Target, a DUF2293 domain-containing protein from Alphaproteobacteria: MNRRETVEDQLRRLAPAIPRFDLGAVADHALASRGLQTASPDKAAWLSLVAYVRHVYTGYEDLLADGYGAEAARHFCRDQINGVLAGWGCRRTVGESEDDEQNAGQRP
Starting design, an 86-residue minibinder: PSRRARRILRRMRRLRRRLGPLRLYRLIPKLIQVLRRYVSSSTVAAIMNTYSTPSEMIEAIWQLAKGNEAALDEIEAILDFFEAFD

The predicted pose of the binder on its target:
């Protein structure tokens, strides 16, 4: 099974109700991101899912444009991210410590 | 469809071909957010569950927007933004 298929399988386990388009977009992000290409597929799936939801389904980019720092903007969007994930059947959530881990593993 | 709508489709297709995955994944969702203002949430959910590629999604977005001038206005503003930086 290739890396894309493995990442997609992890994403379906995390978020069983994720729309087909969103699934493909998250997998594309996981495979294209230089910081995630060497991560384990399960870590790449989770980090790319959270990053995708943040950029697509929250006001994160608007906060950055308004002058908020990236850490503050990620913090303010946490509940929106968790709402989207819950709607996709994902039982895992982004917590304050997971925000810190994601910051360390992510590049803009 | 109008001449304007056809020109917009050509611009969408051109951007889809030029942009890499990371940039397409910023473009396509912005276009989908425009649709959410003009079509039902169930229609948007249906296309998001039917189609998995940017090419398919570009066509679906255009099909739903092509007869709505306000939707086309918003789509053009998004395309202008992405074209200015590519």
């Amino acid at each position: 099974m290739n890396r894309r298929e493995t990442v997609e399988d992890q994403l379906r386990r995390l978020a069983p109700a994720i729309p087909r388009f969103d699934l493909g977009a998250v997998a594309d992000h996981a495979l294209a991101s230089r910081g995630l290409q060497t991560a384990s597929p399960d870590k790449a799936a989770w980090l790319s899912l959270v990053a995708y939801v943040r950029h697509v389904y929250t006001g994160y980019e608007d906060l950055l444009a308004d002058g908020y720092g990236a850490e503050a903007a990620r913090h303010f969007c946490r509940d929106q991210i968790n709402g989207v994930l819950a709607g996709w059947g994902c039982r895992r959530t982004v917590g304050e410590s997971e925000d810190d881990e994601q910051n360390a593993g992510q590049r803009p | 469809p109008s001449r304007r709508a056809r020109r917009i489709l050509r611009r969408m297709r051109r951007l889809r071909r030029r942009l890499g995955p990371l940039r397409l994944y910023r473009l396509i969702p912005k276009l989908i957010q425009v649709l959410r203002r003009y079509v039902s949430s169930s229609t948007v959910a249906a296309i998001m569950n039917t189609y998995s590629t940017p090419s398919e999604m570009i066509e679906a977005i255009w099909q739903l927007a092509k007869g709505n001038e306000a939707a086309l206005d918003e789509i053009e503003a998004i395309l202008d933004f992405f074209e200015a930086f590519d």

The site on the target is mostly helical. One stretch runs from R20 to A32 and another from Y52 to D62, with P19 and T58 in loops. It mixes greasy and aromatic surface (F21, A25, A32, Y52, V56, Y57) with acidic residues (D22, D28, E61, D62) and the basic R20.

In the starting design, binder helix 2 covers much of this surface. Its Y25 and R26 hydrogen-bond to target H29 and H55, R26 and K30 form salt bridges with target E61, and I28 and I32 lie against target F21. The end of helix 3, the loop after it and M57 in helix 4 meet target P19, R20 and F21. Every structure and every binding outcome below is a computed estimate; none has been measured in the laboratory.

Each step is judged against the working design, the best one so far.

### Step 1: P29->H

Position 29 is in binder helix 2, where the proline rests on target V56. The replacement is predicted to strengthen binding by a large margin, and it is carried forward. H29 touches target V56 and also Y57. Nearby, binder Y25 gains a hydrogen bond to target D28 and contact with F21, while K30 loses its salt bridge with E61. Histidine's aromatic ring probably suits the neighboring tyrosine better than proline does.

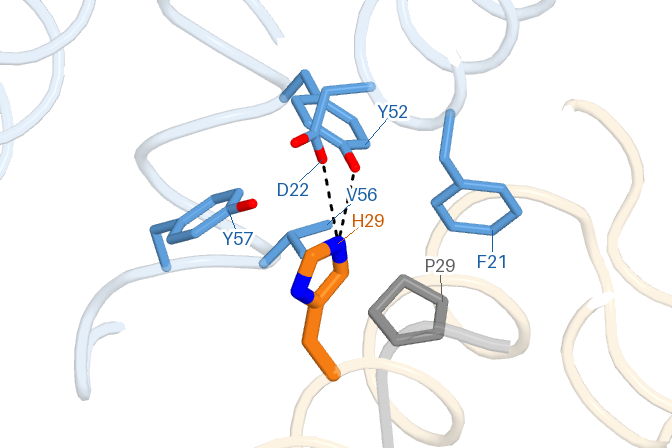
P29->H in close-up, with the old side chain in gray, the new one in orange and target residues F21, D22, Y52, V56 and Y57 in blue. In every panel, a dashed line is a polar contact in that particular model; only those that persist from model to model count as bonds in the text.

### Step 2: Y25->F + I28->L

Both positions are in binder helix 2. Y25 lies against target F21, A25 and Y52 and hydrogen-bonds to D28; I28 touches target F21. The calculation sees essentially no difference, so the working design stays as it was. F25 keeps the tyrosine's apolar contacts but, lacking a hydroxyl, loses the bond to D28. L28 still meets F21. That hydrogen bond may add little, although the change at position 28 could be masking a cost.

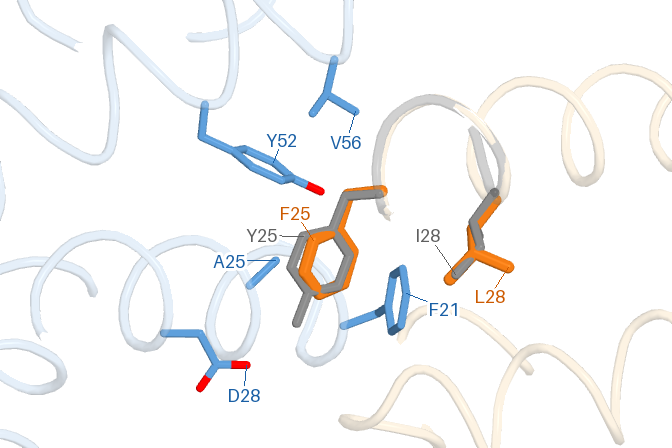
Y25->F and I28->L in close-up, with target residues F21, A25, D28, Y52 and V56.

### Step 3: Y51->T + S52->D

These neighbors are in the loop after binder helix 3. Y51 only grazes target R20 and F21, and S52 sits against R20. With both replacements the design is a better predicted binder, and the pair is carried forward. T51 touches the target as lightly as the tyrosine did, while D52 forms a salt bridge with R20. The pairing of opposite charges is a plausible source of the gain, but the two replacements are not separated here.

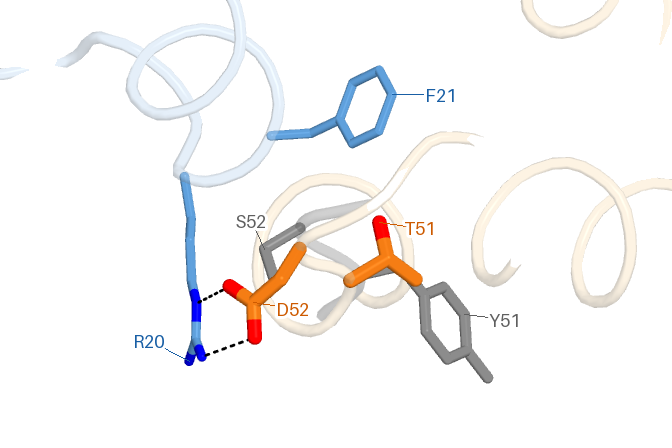
Y51->T and S52->D in close-up, with target residues R20 and F21.

### Step 4: H29->L + N49->G

H29 contacts target V56 and Y57. N49, at the end of binder helix 3, uses its side chain to hydrogen-bond to the backbone of target R20. The pair is strongly disfavored by the calculation and is dropped. The model no longer settles on a dependable placement of the binder, so no new contacts can be read. Glycine has no side chain to replace the asparagine's bond, and leucine lacks histidine's aromatic ring; either loss could contribute.

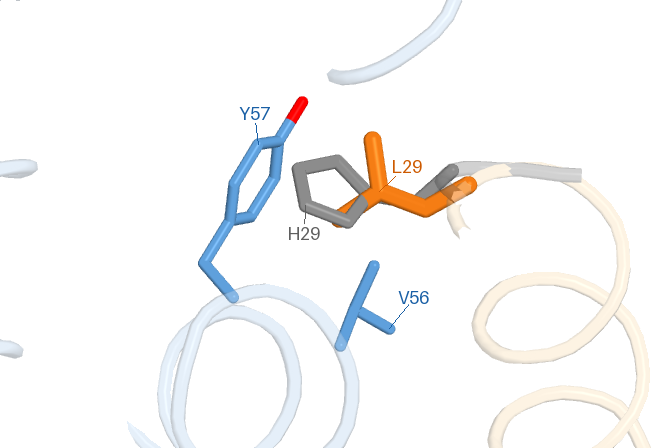
H29->L in close-up, with target residues V56 and Y57.

### Step 5: R26->Y + D52->E

R26, in binder helix 2, touches target V56 and E61 and forms a salt bridge with D62. D52 pairs with target R20. Predicted binding is practically unchanged, and neither replacement is kept. Y26 still reaches V56 and now hydrogen-bonds to D62, while E52 preserves the salt bridge with R20. Each new side chain keeps a polar link to the same charged target residue, which may be why little changes.

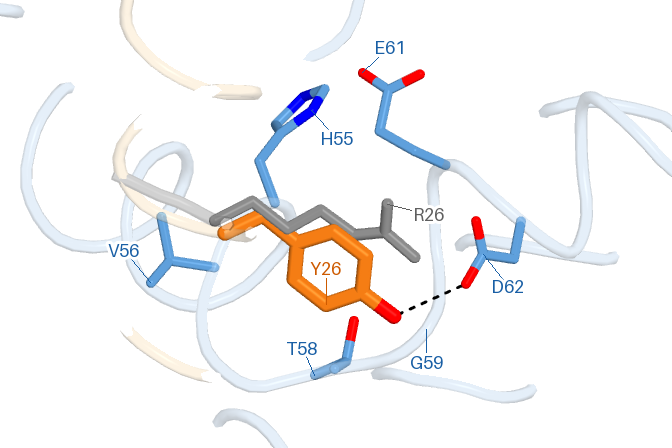
R26->Y in close-up, with target residues H55, V56, T58, G59, E61 and D62.

### Step 6: Y25->R + D52->E

Y25 lies among target F21, A25, Y52 and V56 and hydrogen-bonds to D28; D52 again pairs with R20. This combination is a poorer predicted binder, and it is set aside. The contacts alone do not explain that: R25 forms a salt bridge with D28, bonds to the backbone of F21 and covers the same apolar residues, and E52 still pairs with R20. One loss is binder L22's contact with target H29. A charged side chain may be costly amid so much greasy surface.

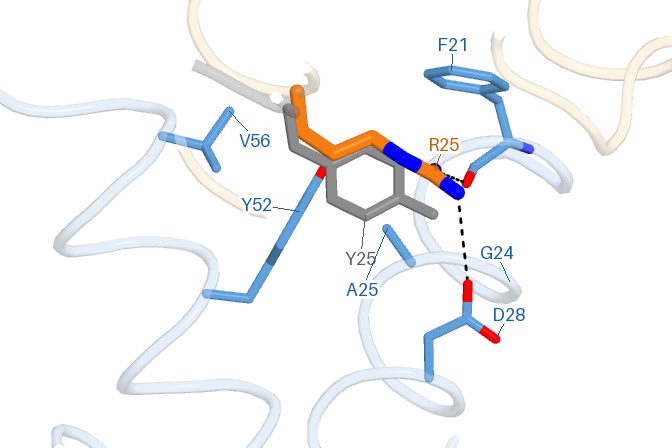
Y25->R in close-up, with target residues F21, G24, A25, D28, Y52 and V56.

### Step 7: R23->S + S42->E

R23, in binder helix 2, forms a salt bridge with target E61. S42, in helix 3, has no lasting contact with the target. The calculation rates the result level with the working design, which is retained. S23 is too short to replace the arginine's salt bridge, and E42 finds no partner. The R23 pairing may therefore count for little, unless the change at position 42 offsets its loss.

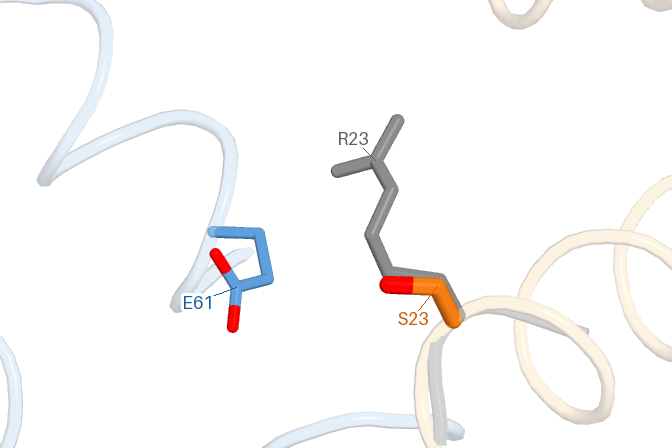
R23->S in close-up, with target residue E61.

### Step 8: P21->L + D52->Y

P21, near the start of binder helix 2, makes no stable contact at this stage, and D52 holds its salt bridge with target R20. Together the replacements are favored by the calculation, a plain gain, and both are carried forward. L21 now rests on target D28. Y52 gives up the charge pairing and lies against target F21 instead, a reasonable match of two aromatic rings. Which replacement brings the gain is not settled by this step.

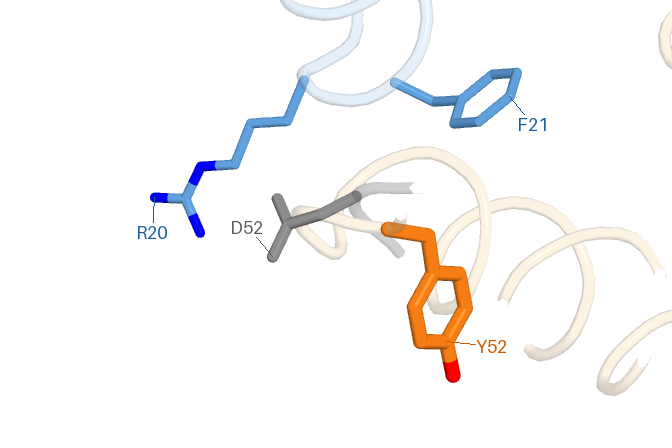
D52->Y in close-up, with target residues R20 and F21.

### Step 9: M48->L

M48, in binder helix 3, touches target P19 and F21, and its backbone hydrogen-bonds to the backbones of R20 and F21. Leucine here is predicted to weaken binding, so methionine stays. L48 keeps its contact and backbone bond with F21 but loses P19 and the bond to R20. Binder Y52 also shifts from F21 to R20. Leucine's shorter side chain probably fills this spot less well.

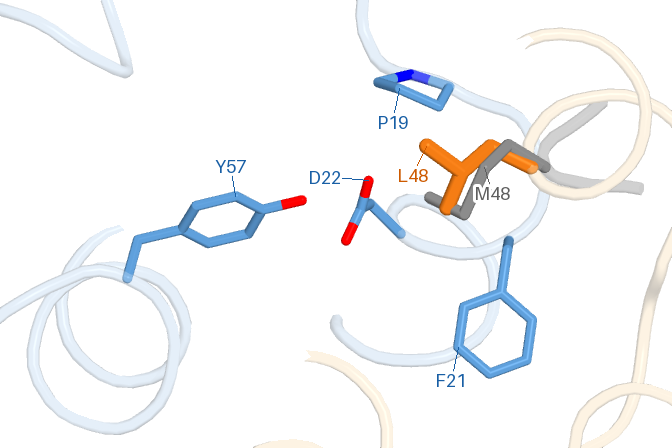
M48->L in close-up, with target residues P19, F21, D22 and Y57.

### Step 10: L24->V + Y52->D

L24, in binder helix 2, has no steady contact with the target, whereas binder Y52 lies on target F21. The outcome is a near tie, and the working design stands. V24 is equally uninvolved, and D52 restores the salt bridge with R20. An aromatic contact seems to be exchanged for a charge pair of similar worth.

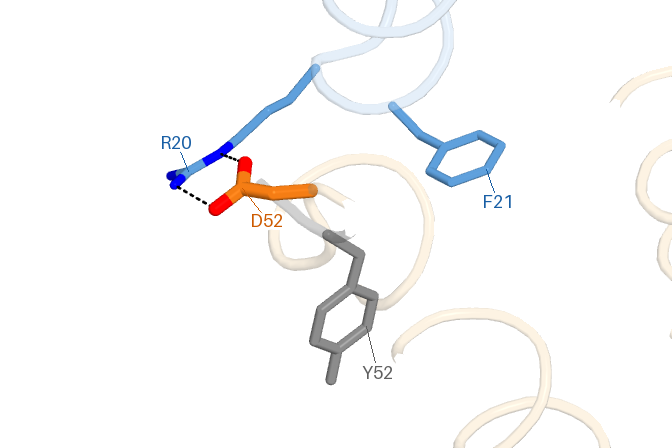
Y52->D in close-up, from the step that also carries L24->V, with target residues R20 and F21.

### Step 11: Y52->D

The same loop replacement is now tried alone, removing binder Y52 from target F21. Again the calculation finds no meaningful change, and tyrosine is kept. D52 pairs with R20 as before. With nothing else altered, this supports the view that the two side chains are about equally good here, each using a different target neighbor.

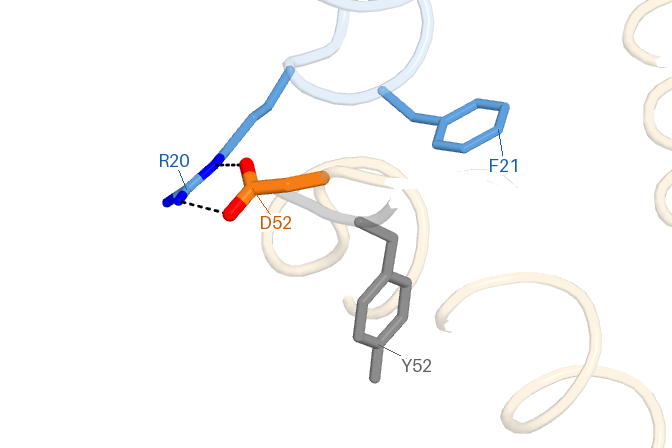
Y52->D as a single replacement in close-up, with target residues R20 and F21.

### Step 12: S55->E + E69->P

S55 is in binder helix 4 and E69 in helix 5, and neither has a lasting contact with the target. The pair leaves predicted binding about where it was and is not adopted. E55 and P69 do not engage the target either, which fits the flat result.

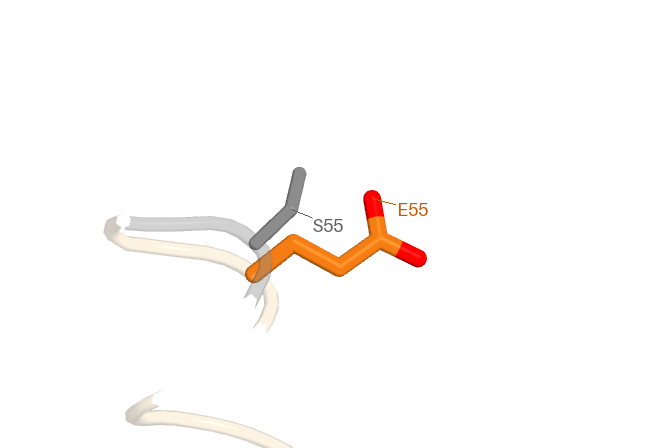
S55->E in close-up; no target residue is close enough to be drawn.

### Step 13: T50->A

T50, in the loop after binder helix 3, brushes target R20 and F21. Removing its hydroxyl and methyl makes no real difference to the prediction, and threonine remains. A50 has only a faint contact with R20, and binder Y52 loses its hold on F21. The threonine side chain probably sits too near the margin to matter much.

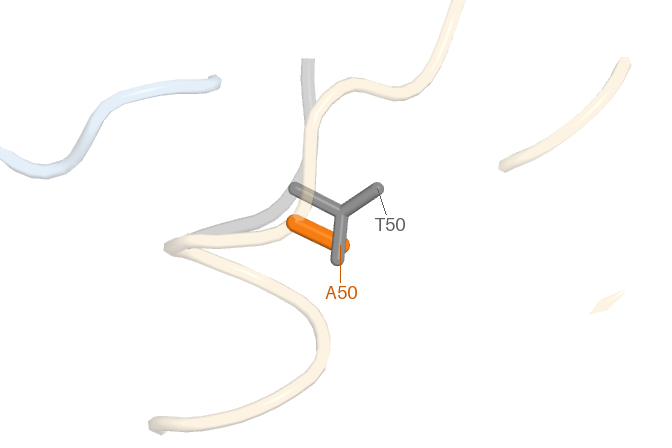
T50->A in close-up; no target residue is close enough to be drawn.

### Step 14: L24->V + M48->L

L24 still has no target contact, while M48 touches target P19 and F21 and bonds through its backbone to R20 and F21. The pair is disfavored by the calculation and goes no further. As in step 9, L48 loses P19 and the R20 bond, and V24 contacts nothing. Since M48->L alone is also predicted to be worse, it probably accounts for most of the drop.

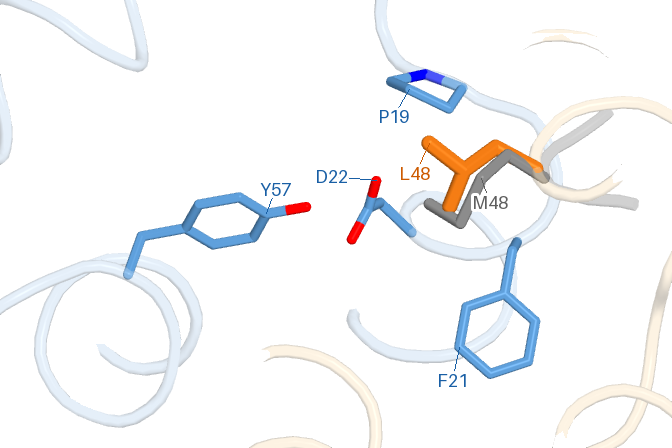
M48->L in close-up, from the step that also carries L24->V, with target residues P19, F21, D22 and Y57.

### Step 15: M57->R

M57, in binder helix 4, sits against target F21. Arginine makes a much poorer predicted binder, and methionine is retained. R57 still touches F21, but the contacts around it suffer: M48 loses P19 and its backbone bond to R20, and N49 loses its bond to the R20 backbone. A positive charge is likely a poor partner for an aromatic residue beside the target's own arginine.

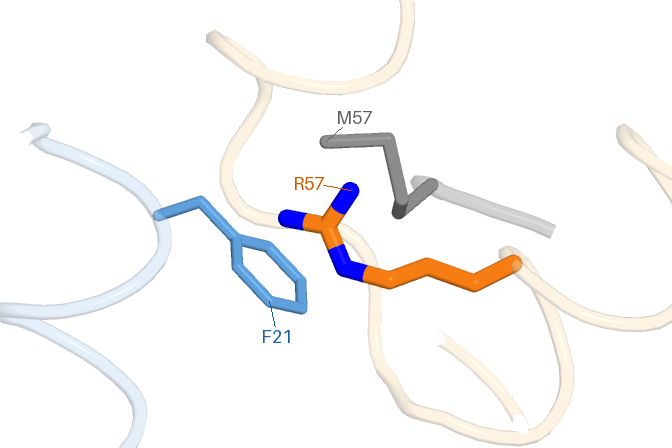
M57->R in close-up, with target residue F21.

### Step 16: V34->A + D86->V

V34, in binder helix 2, and D86, at the chain's end, both lie clear of the target. Predicted binding holds steady, and the working design is unchanged. A34 and V86 make no target contacts, though binder R26 no longer touches E61. That small shift appears to carry little weight.

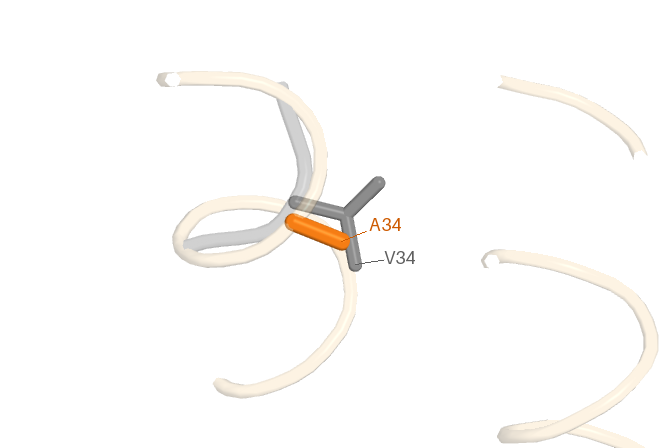
V34->A in close-up; no target residue is close enough to be drawn.

### The best design and what the target wants

The best design is the one reached at step 8. It differs from the start by P21->L, P29->H, Y51->T and S52->Y, and it is predicted to bind far more strongly.

Best design: PSRRARRILRRMRRLRRRLGLLRLYRLIHKLIQVLRRYVSSSTVAAIMNTTYTPSEMIEAIWQLAKGNEAALDEIEAILDFFEAFD

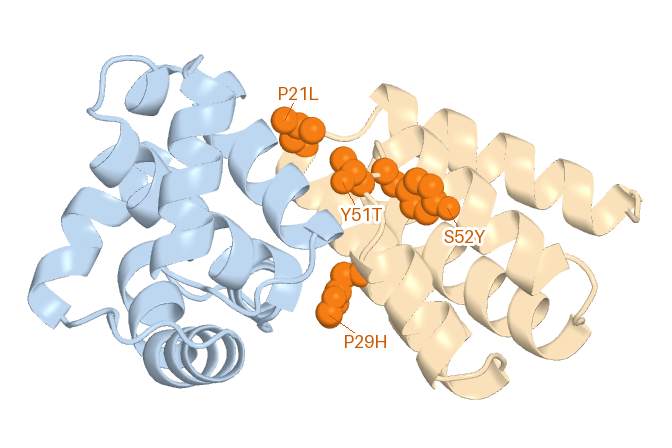
The whole complex, with the target in pale blue, the binder in pale orange and the side chains that differ from the start as orange spheres.

The predictions favor a binder helix laid along the target's helical surface, with histidine at position 29 against V56 and Y57. Position 25 wants an aromatic side chain among F21, A25 and Y52; tyrosine and phenylalanine look similar, while arginine appears worse, though it was tried only alongside another replacement. Leucine at 21 probably helps, because returning position 52 to aspartate costs nothing in the improved design. Position 26 can be arginine or tyrosine, either of which reaches D62.

Around F21, methionine is favored at both 48 and 57. Leucine at 48 is predicted to be worse, and arginine at 57 much worse. Position 52 accepts aspartate, which pairs with R20, or tyrosine, which covers F21. N49 is worth keeping for its bond to the R20 backbone, although its loss was tested only together with that of H29.

What to avoid, on these predictions, is a positive charge pressed against F21 and any change that disturbs the backbone pairing of M48 with R20. Replacements at positions away from the target, such as 34, 55, 69 and 86, are expected to change little.